How can a helical binder grip a surface that mixes acidic side chains, small hydrophobic patches and cysteine-rich loops with exposed backbone? That is the problem posed by this site on a (2Fe-2S)-binding protein, or possibly one domain of it, from a Planctomycetota bacterium.

Target sequence: MPKVKTLVDGKTYDVAVGTKFLDLCQQQKAKHDFGCTVGSCGVCRLELVEGGANVDPITTDEKDTLALATDHTNARLGCQLVIRGDIAVRPVA

Starting minibinder, 86 residues: DPQYIRDLKRQERRDLNELKNLVKEVKGNKRLFRLALKRYRKMRRAFKDFFINQKKFGYSEARTLREFRFMRRFIKKFMRKIRRQQ

Computed backbone of the complex, before any changes:
């Protein structure tokens, strides 16, 4: 059962495989900021401190948004994350 | 809506108009036109969702202003990128 840790507060959430990180935050109130939900604005940018291989692969559209949103090379958009295994996340600048 | 939200929505309208004008500016370049039009449509949706989400998640005024500023910088970076390729 995948475990999601939000490093901003150290809390851990158990989720089903295939859970969207956005849905976790909306339903279980995991702490993370969202602007849009369609991968267009970059507000939800985060890094996977642990478990980078435990999410669905990044798409070209997500890469394009992230390239404009941040200089971090391994950032993801939280609203686009689909969880497949254990992860730990924190927001990036 | 509180006054700072009304001000942000007014600024949203101005920012979207600038991006719409960019779409017109690059209309003669098929590739840049498609990129600008796609981004314009995405940003229209992004601002609408932003105002829903800031209320739904209970963002403070300070957090709302900070994240809105980030969205504005994002648009400006995109517009500069398109203009450099013109």
């Amino acid at each position: 059962m995948p475990k999601v840790k939000t490093l901003v507060d150290g809390k851990t959430y158990d989720v089903a495989v295939g859970t969207k990180f956005l849905d976790l935050c909306q339903q279980q109130k995991a702490k993370h900021d969202f602007g849009c939900t369609v991968g267009s604005c970059g507000v939800c940018r985060l890094e996977l401190v642990e478990g980078g291989a435990n999410v669905d692969p990044i798409t070209t559209d997500e890469k394009d948004t992230l390239a404009l949103a941040t200089d971090h090379t391994n950032a993801r958009l939280g609203c686009q994350l689909v969880i497949r295994g254990d992860i730990a996340v924190r927001p990036v600048a | 809506d509180p006054q700072y939200i009304r001000d942000l929505k007014r600024q949203e309208r101005r920012d979207l108009n600038e991006l719409k004008n960019l779409v017109k500016e690059v209309k003669g370049n098929k590739r840049l036109f498609r990129l600008a039009l796609k981004r314009y449509r995405k940003m229209r949706r992004a601002f609408k969702d932003f105002f829903i989400n800031q209320k739904k998640f209970g963002y403070s005024e300070a957090r709302t202003l900070r994240e809105f500023r980030f969205m504005r910088r994002f648009i400006k970076k995109f517009m500069r990128k398109i203009r450099r390729q013109q």

Nothing here was tested at the bench, so all structures and binding effects are computed. Each round alters the parent sequence, meaning the best design so far, and is judged against it.

## Round 1: position 74

Q: What follows from swapping the binder's Phe74 to Pro?

A: The variant is predicted to bind more weakly. In the parent, this helix 3 ring rests on the target's Thr65, Leu68 and Ala69. Proline is smaller and can bend a helix, but the variant has no reliable placement to show whether either matters.

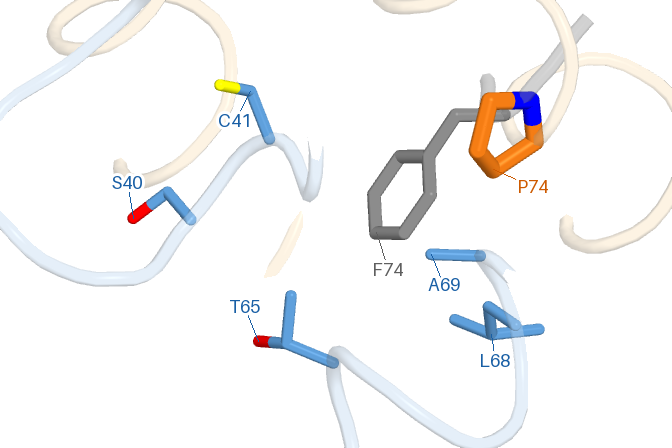
Phe74 to Pro, overlaid on the parent's pose near target Thr65, Leu68 and Ala69, with the old side chain gray, the new orange and target residues blue. Each close-up shows one of several predicted models, with close polar atoms joined by dashes; some don't hold up in repeat predictions, and the text doesn't count them.

## Round 2: position 42

Q: How does Lys42 to Thr fare in helix 2?

A: Predicted binding hardly changes. The lysine touches the target's Ser40 and forms a salt bridge with its Asp61. Threonine's contacts are uncertain, but it is uncharged, so this parent seems not to depend on that bridge.

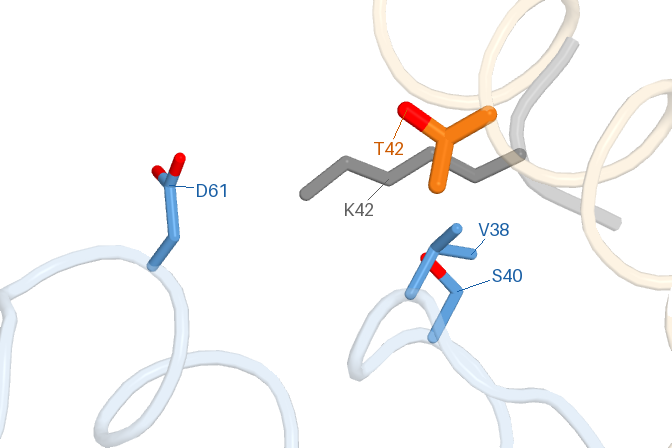
Lys42 to Thr, with target Val38, Ser40 and Asp61.

## Round 3: position 46

Q: What about Ala46 to Pro, also in helix 2?

A: The variant is expected to bind about as well as the parent. Alanine's methyl group sits against the target's Cys36. Proline is also compact and nonpolar, though its fit cannot be confidently modelled.

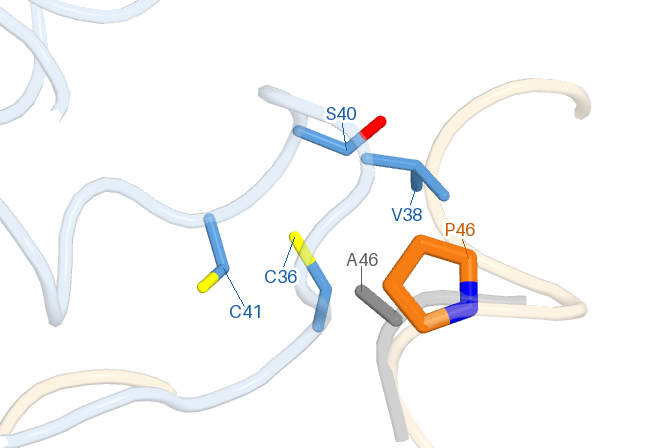
Ala46 to Pro, with target Cys36, Val38, Ser40 and Cys41.

## Round 4: position 59

Q: What does Tyr59 to Leu do in the loop between helices 2 and 3?

A: It leaves predicted binding much the same. Tyrosine hydrogen-bonds to the backbone of the target's Phe34, whereas leucine lies against target Val43 in a shifted pose. The binder's Asn53 gains packing on target Phe34 and Gly35, while its Lys38 and Arg39 lose polar links to target Asp61 and Ser40. Gains and losses may cancel.

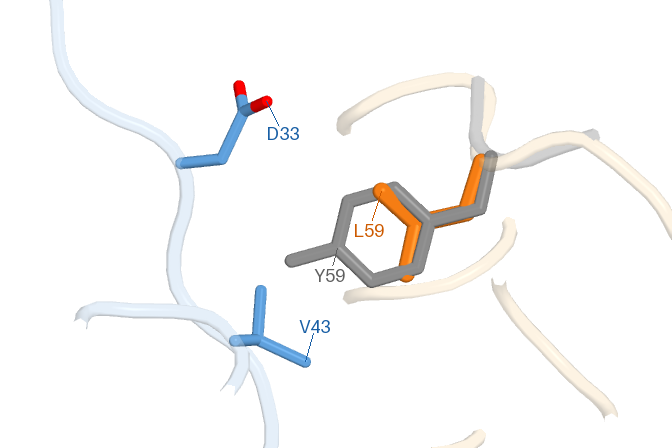
Tyr59 to Leu, with the old binder overlaid on the new pose, near target Asp33 and Val43.

## Round 5: positions 46 and 70

Q: What happens with Ala46 to Leu and Phe70 to Lys together?

A: The pair is predicted to bind more weakly. In the parent, Ala46 meets the target's Cys36, and Phe70 in helix 3 covers its Gly42, Val43, Arg45 and Ala69. Leucine might crowd the cysteine, or lysine might be repelled by the arginine. The new pose is unresolved, and neither swap can be singled out.

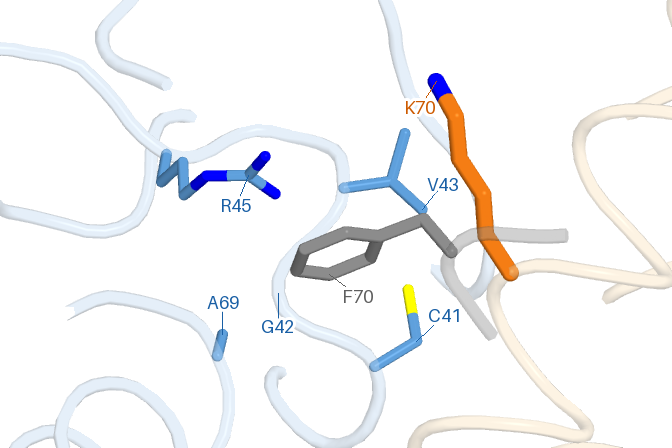
Phe70 to Lys, with target Gly42, Val43, Arg45 and Ala69.

## Round 6: positions 42 and 43

Q: How do Lys42 to Leu and Met43 to Ile combine in helix 2?

A: No appreciable change in binding is predicted. Met43 only grazes the target's Ser40, and leucine cannot keep the salt bridge from Lys42 to target Asp61. The new contacts are uncertain, but this parent again tolerates a neutral position 42.

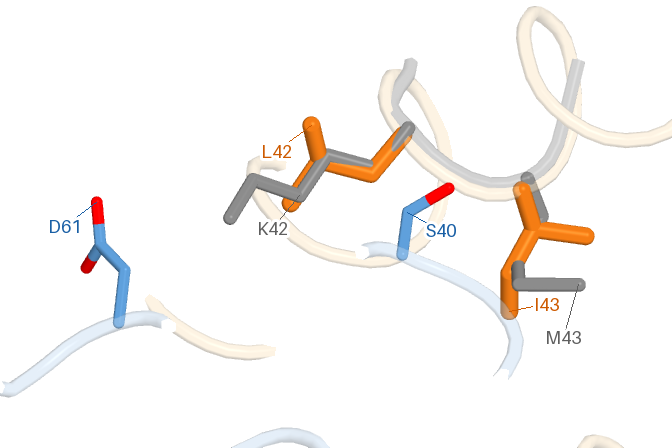
Lys42 to Leu and Met43 to Ile, with target Ser40 and Asp61.

## Round 7: position 81

Q: What comes of Lys81 to Phe, late in helix 3?

A: Computed binding stays level. The lysine just brushes the target's Leu68. A ring could in principle pack there, but no trustworthy pose shows it doing so.

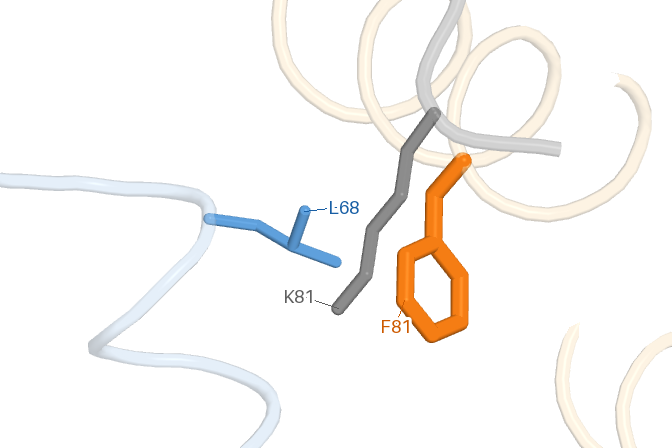
Lys81 to Phe, with target Leu68.

## Round 8: position 59

Q: And if the loop's Tyr59 goes to Met?

A: This variant is predicted to match the parent. Its placement is unclear, but methionine, like leucine, lacks the hydroxyl that can bond to the target's Phe34 backbone. That bond appears dispensable in this parent.

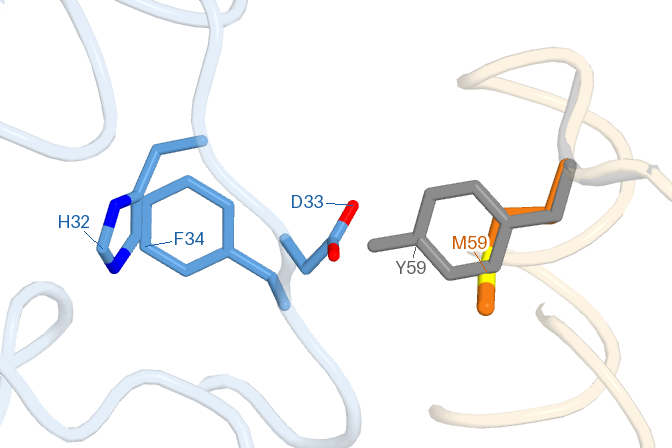
Tyr59 to Met, overlaid on the parent's pose near target His32, Asp33 and Phe34.

## Round 9: position 45

Q: What is the effect of the binder's Arg45 to Leu, in helix 2?

A: The design is predicted to bind far more tightly and becomes the parent sequence. Arginine leans on the target's Val38, yet leucine makes no lasting target contact. The binder's Asp49 gains a hydrogen bond to the backbone of target Thr37, while its Lys42 leaves target Ser40. These changes hardly explain so large a gain; perhaps leucine steadies an arginine-rich helix.

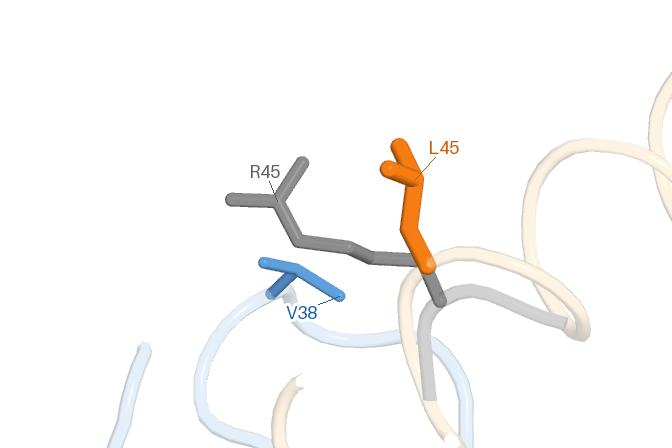
Arg45 to Leu, with target Val38.

## Round 10: position 77

Q: What does reversing a helix 3 charge, Lys77 to Glu, do?

A: It gives a design predicted to bind far more weakly. Lysine packs against the target's Leu68 and hydrogen-bonds to its backbone. Glutamate cannot donate that bond and may be repelled by target Asp71, although no dependable pose confirms this.

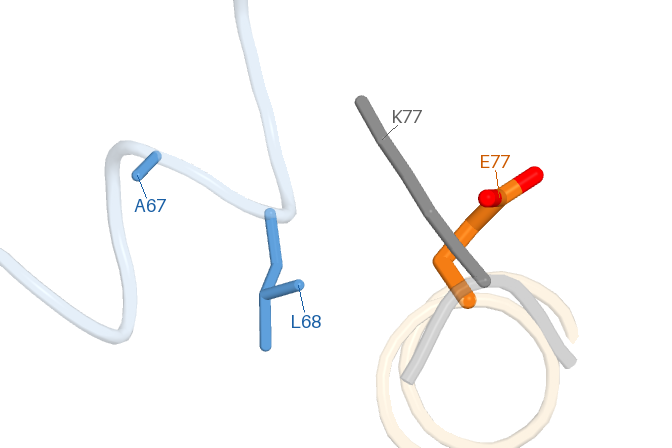
Lys77 to Glu, with target Ala67 and Leu68.

## Round 11: positions 66 and 74

Q: How do Arg66 to Val and Phe74 to Ser, both in helix 3, fare?

A: Together they are expected to bind much more weakly. Arg66 only skims the target's Asp33, while Phe74 now spans its Ser40, Cys41, Thr65, Leu68 and Ala69. Small, polar serine may suit that patch poorly, but the pose is uncertain and either swap could be responsible.

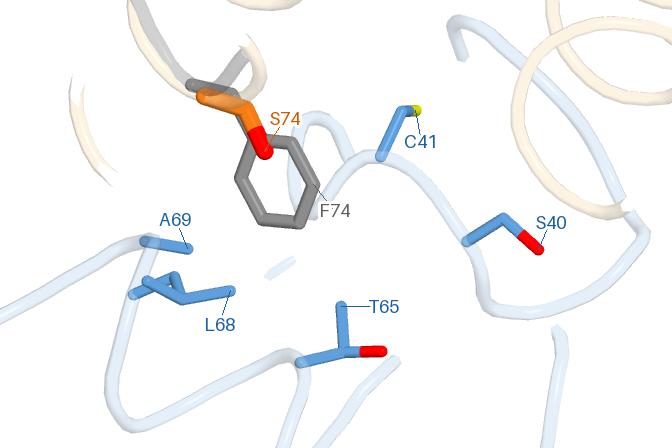
Phe74 to Ser, overlaid on the parent's pose near target Ser40, Cys41, Thr65, Leu68 and Ala69.

## Round 12: position 66

Q: What about Arg66 to Leu alone?

A: This variant is predicted to bind far more weakly, and cannot be placed with confidence. Arginine's light touch on the target's Asp33 may understate its role, since charges attract at a distance. Losing that charge could also account for round 11.

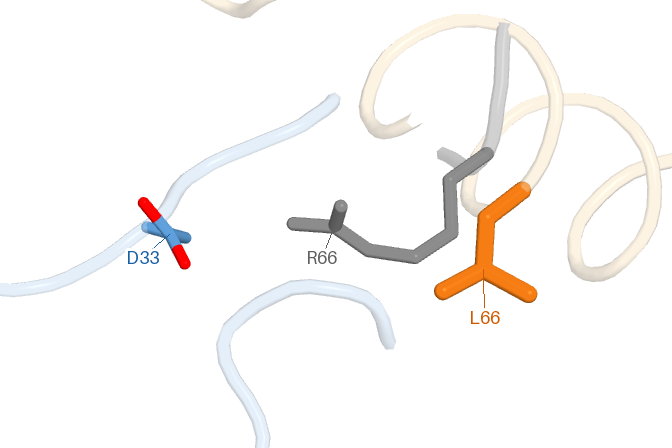
Arg66 to Leu, with target Asp33.

## Round 13: position 67

Q: What follows from Glu67 to Asn in helix 3?

A: The variant is predicted to bind far more tightly, so it is the new parent. Glutamate holds a negative charge near the target's Asp33. Neutral asparagine keeps the packing on target Val43 and probably relieves that repulsion. The binder's Gln54 and Tyr59 also gain backbone hydrogen bonds to target Phe34 and His32, respectively, though its Arg63 loses packing on Asp33.

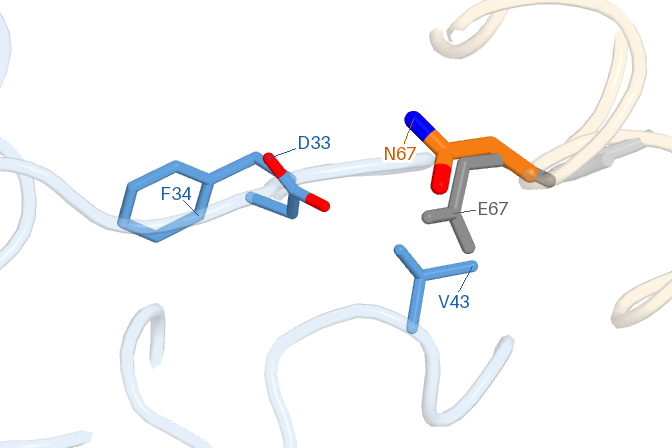
Glu67 to Asn, with target Asp33, Phe34 and Val43.

## Round 14: positions 58 and 74

Q: What happens when Gly58 to Lys, in the loop, accompanies Phe74 to Pro?

A: The pair is predicted to bind more tightly, and both swaps carry forward. Neither residue at 58 steadily touches the target. Proline keeps contact with target Cys41, Leu68 and Ala69 but gives up Ser40 and Thr65. The binder's Asn53 replaces its Asp49 in hydrogen-bonding to target Thr37 and also bonds to the target's Cys36 backbone.

Neither swap can take the credit alone. Given round 1, proline's effect may depend on the surrounding sequence, or Lys58 may outweigh its cost.

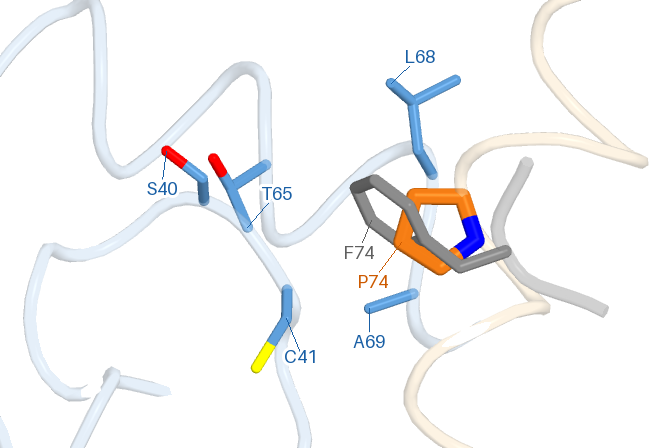
Phe74 to Pro, with target Ser40, Cys41, Thr65, Leu68 and Ala69.

## Round 15: position 42

Q: How does Lys42 to His fare?

A: The design is predicted to bind more weakly. Histidine loses the salt bridge to the target's Asp61 and scarcely reaches its Ser40, although the binder's Asp49 regains hydrogen bonds to target Thr37. Since earlier neutral swaps were tolerated, the bridge may matter more in this parent, or histidine may fit poorly.

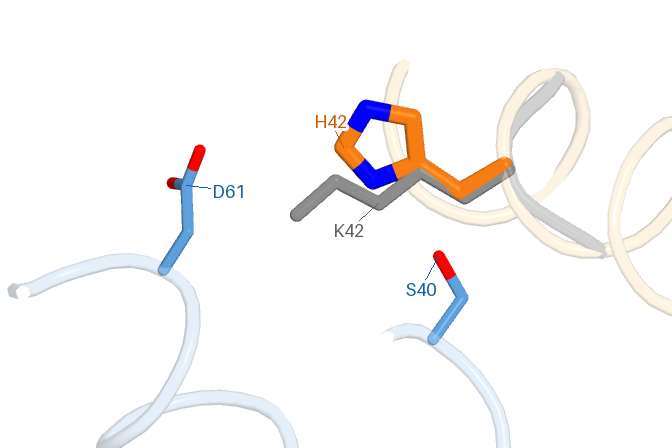
Lys42 to His, with target Ser40 and Asp61.

## Round 16: position 63

Q: What does Arg63 to Asn do in helix 3?

A: Predicted binding is essentially unchanged. A hydrogen bond replaces its salt bridge to the target's Asp33, and the binder's Arg66 loses its own bridge there. New packing of binder Phe57 on target Cys25, and binder Met71 on target Val43, may compensate.

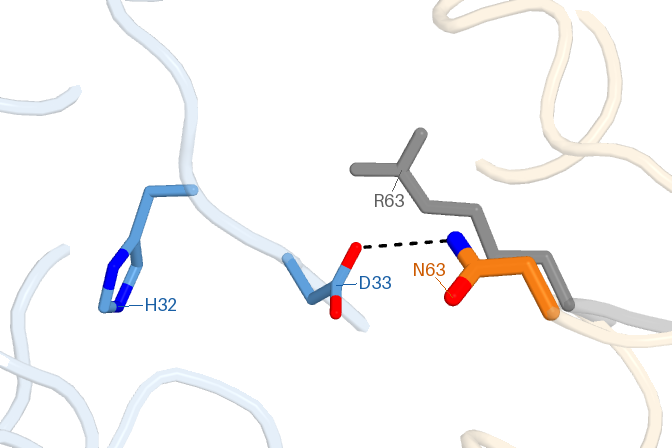
Arg63 to Asn, with target His32 and Asp33.

## What the target wants

The best design comes from round 14 and carries Arg45 to Leu, Gly58 to Lys, Glu67 to Asn and Phe74 to Pro. It has a confidently modelled interface and is predicted to bind far more tightly than the start.

Final sequence: DPQYIRDLKRQERRDLNELKNLVKEVKGNKRLFRLALKRYRKMRLAFKDFFINQKKFKYSEARTLRNFRFMRRPIKKFMRKIRRQQ

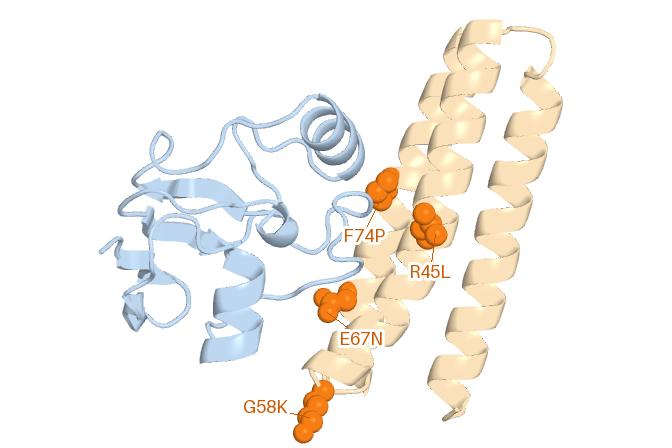
The final complex, with the target pale blue, the binder pale orange and side chains that differ from the start as orange spheres.

The predictions favor positive or neutral polar residues around the target's Asp33: arginine at binder position 66, asparagine at 67, and either at 63. They favor Lys77, which in the final model pairs with target Asp71, and Lys42, which joins Lys38 at target Asp61. Leucine is preferred to arginine at binder position 45, for unclear reasons.

In the model, binder Asn53, Gln54 and Tyr59 hydrogen-bond to the target's loop backbone between His32 and Cys36. Binder Ala46, Phe50, Phe57, Phe70, Met71, Pro74 and Phe78 supply nonpolar packing, though several were never varied and proline is supported only alongside the other retained swaps.

Above all, the predictions argue against an acidic residue at binder position 67 or 77, and against a hydrophobic replacement for Arg66.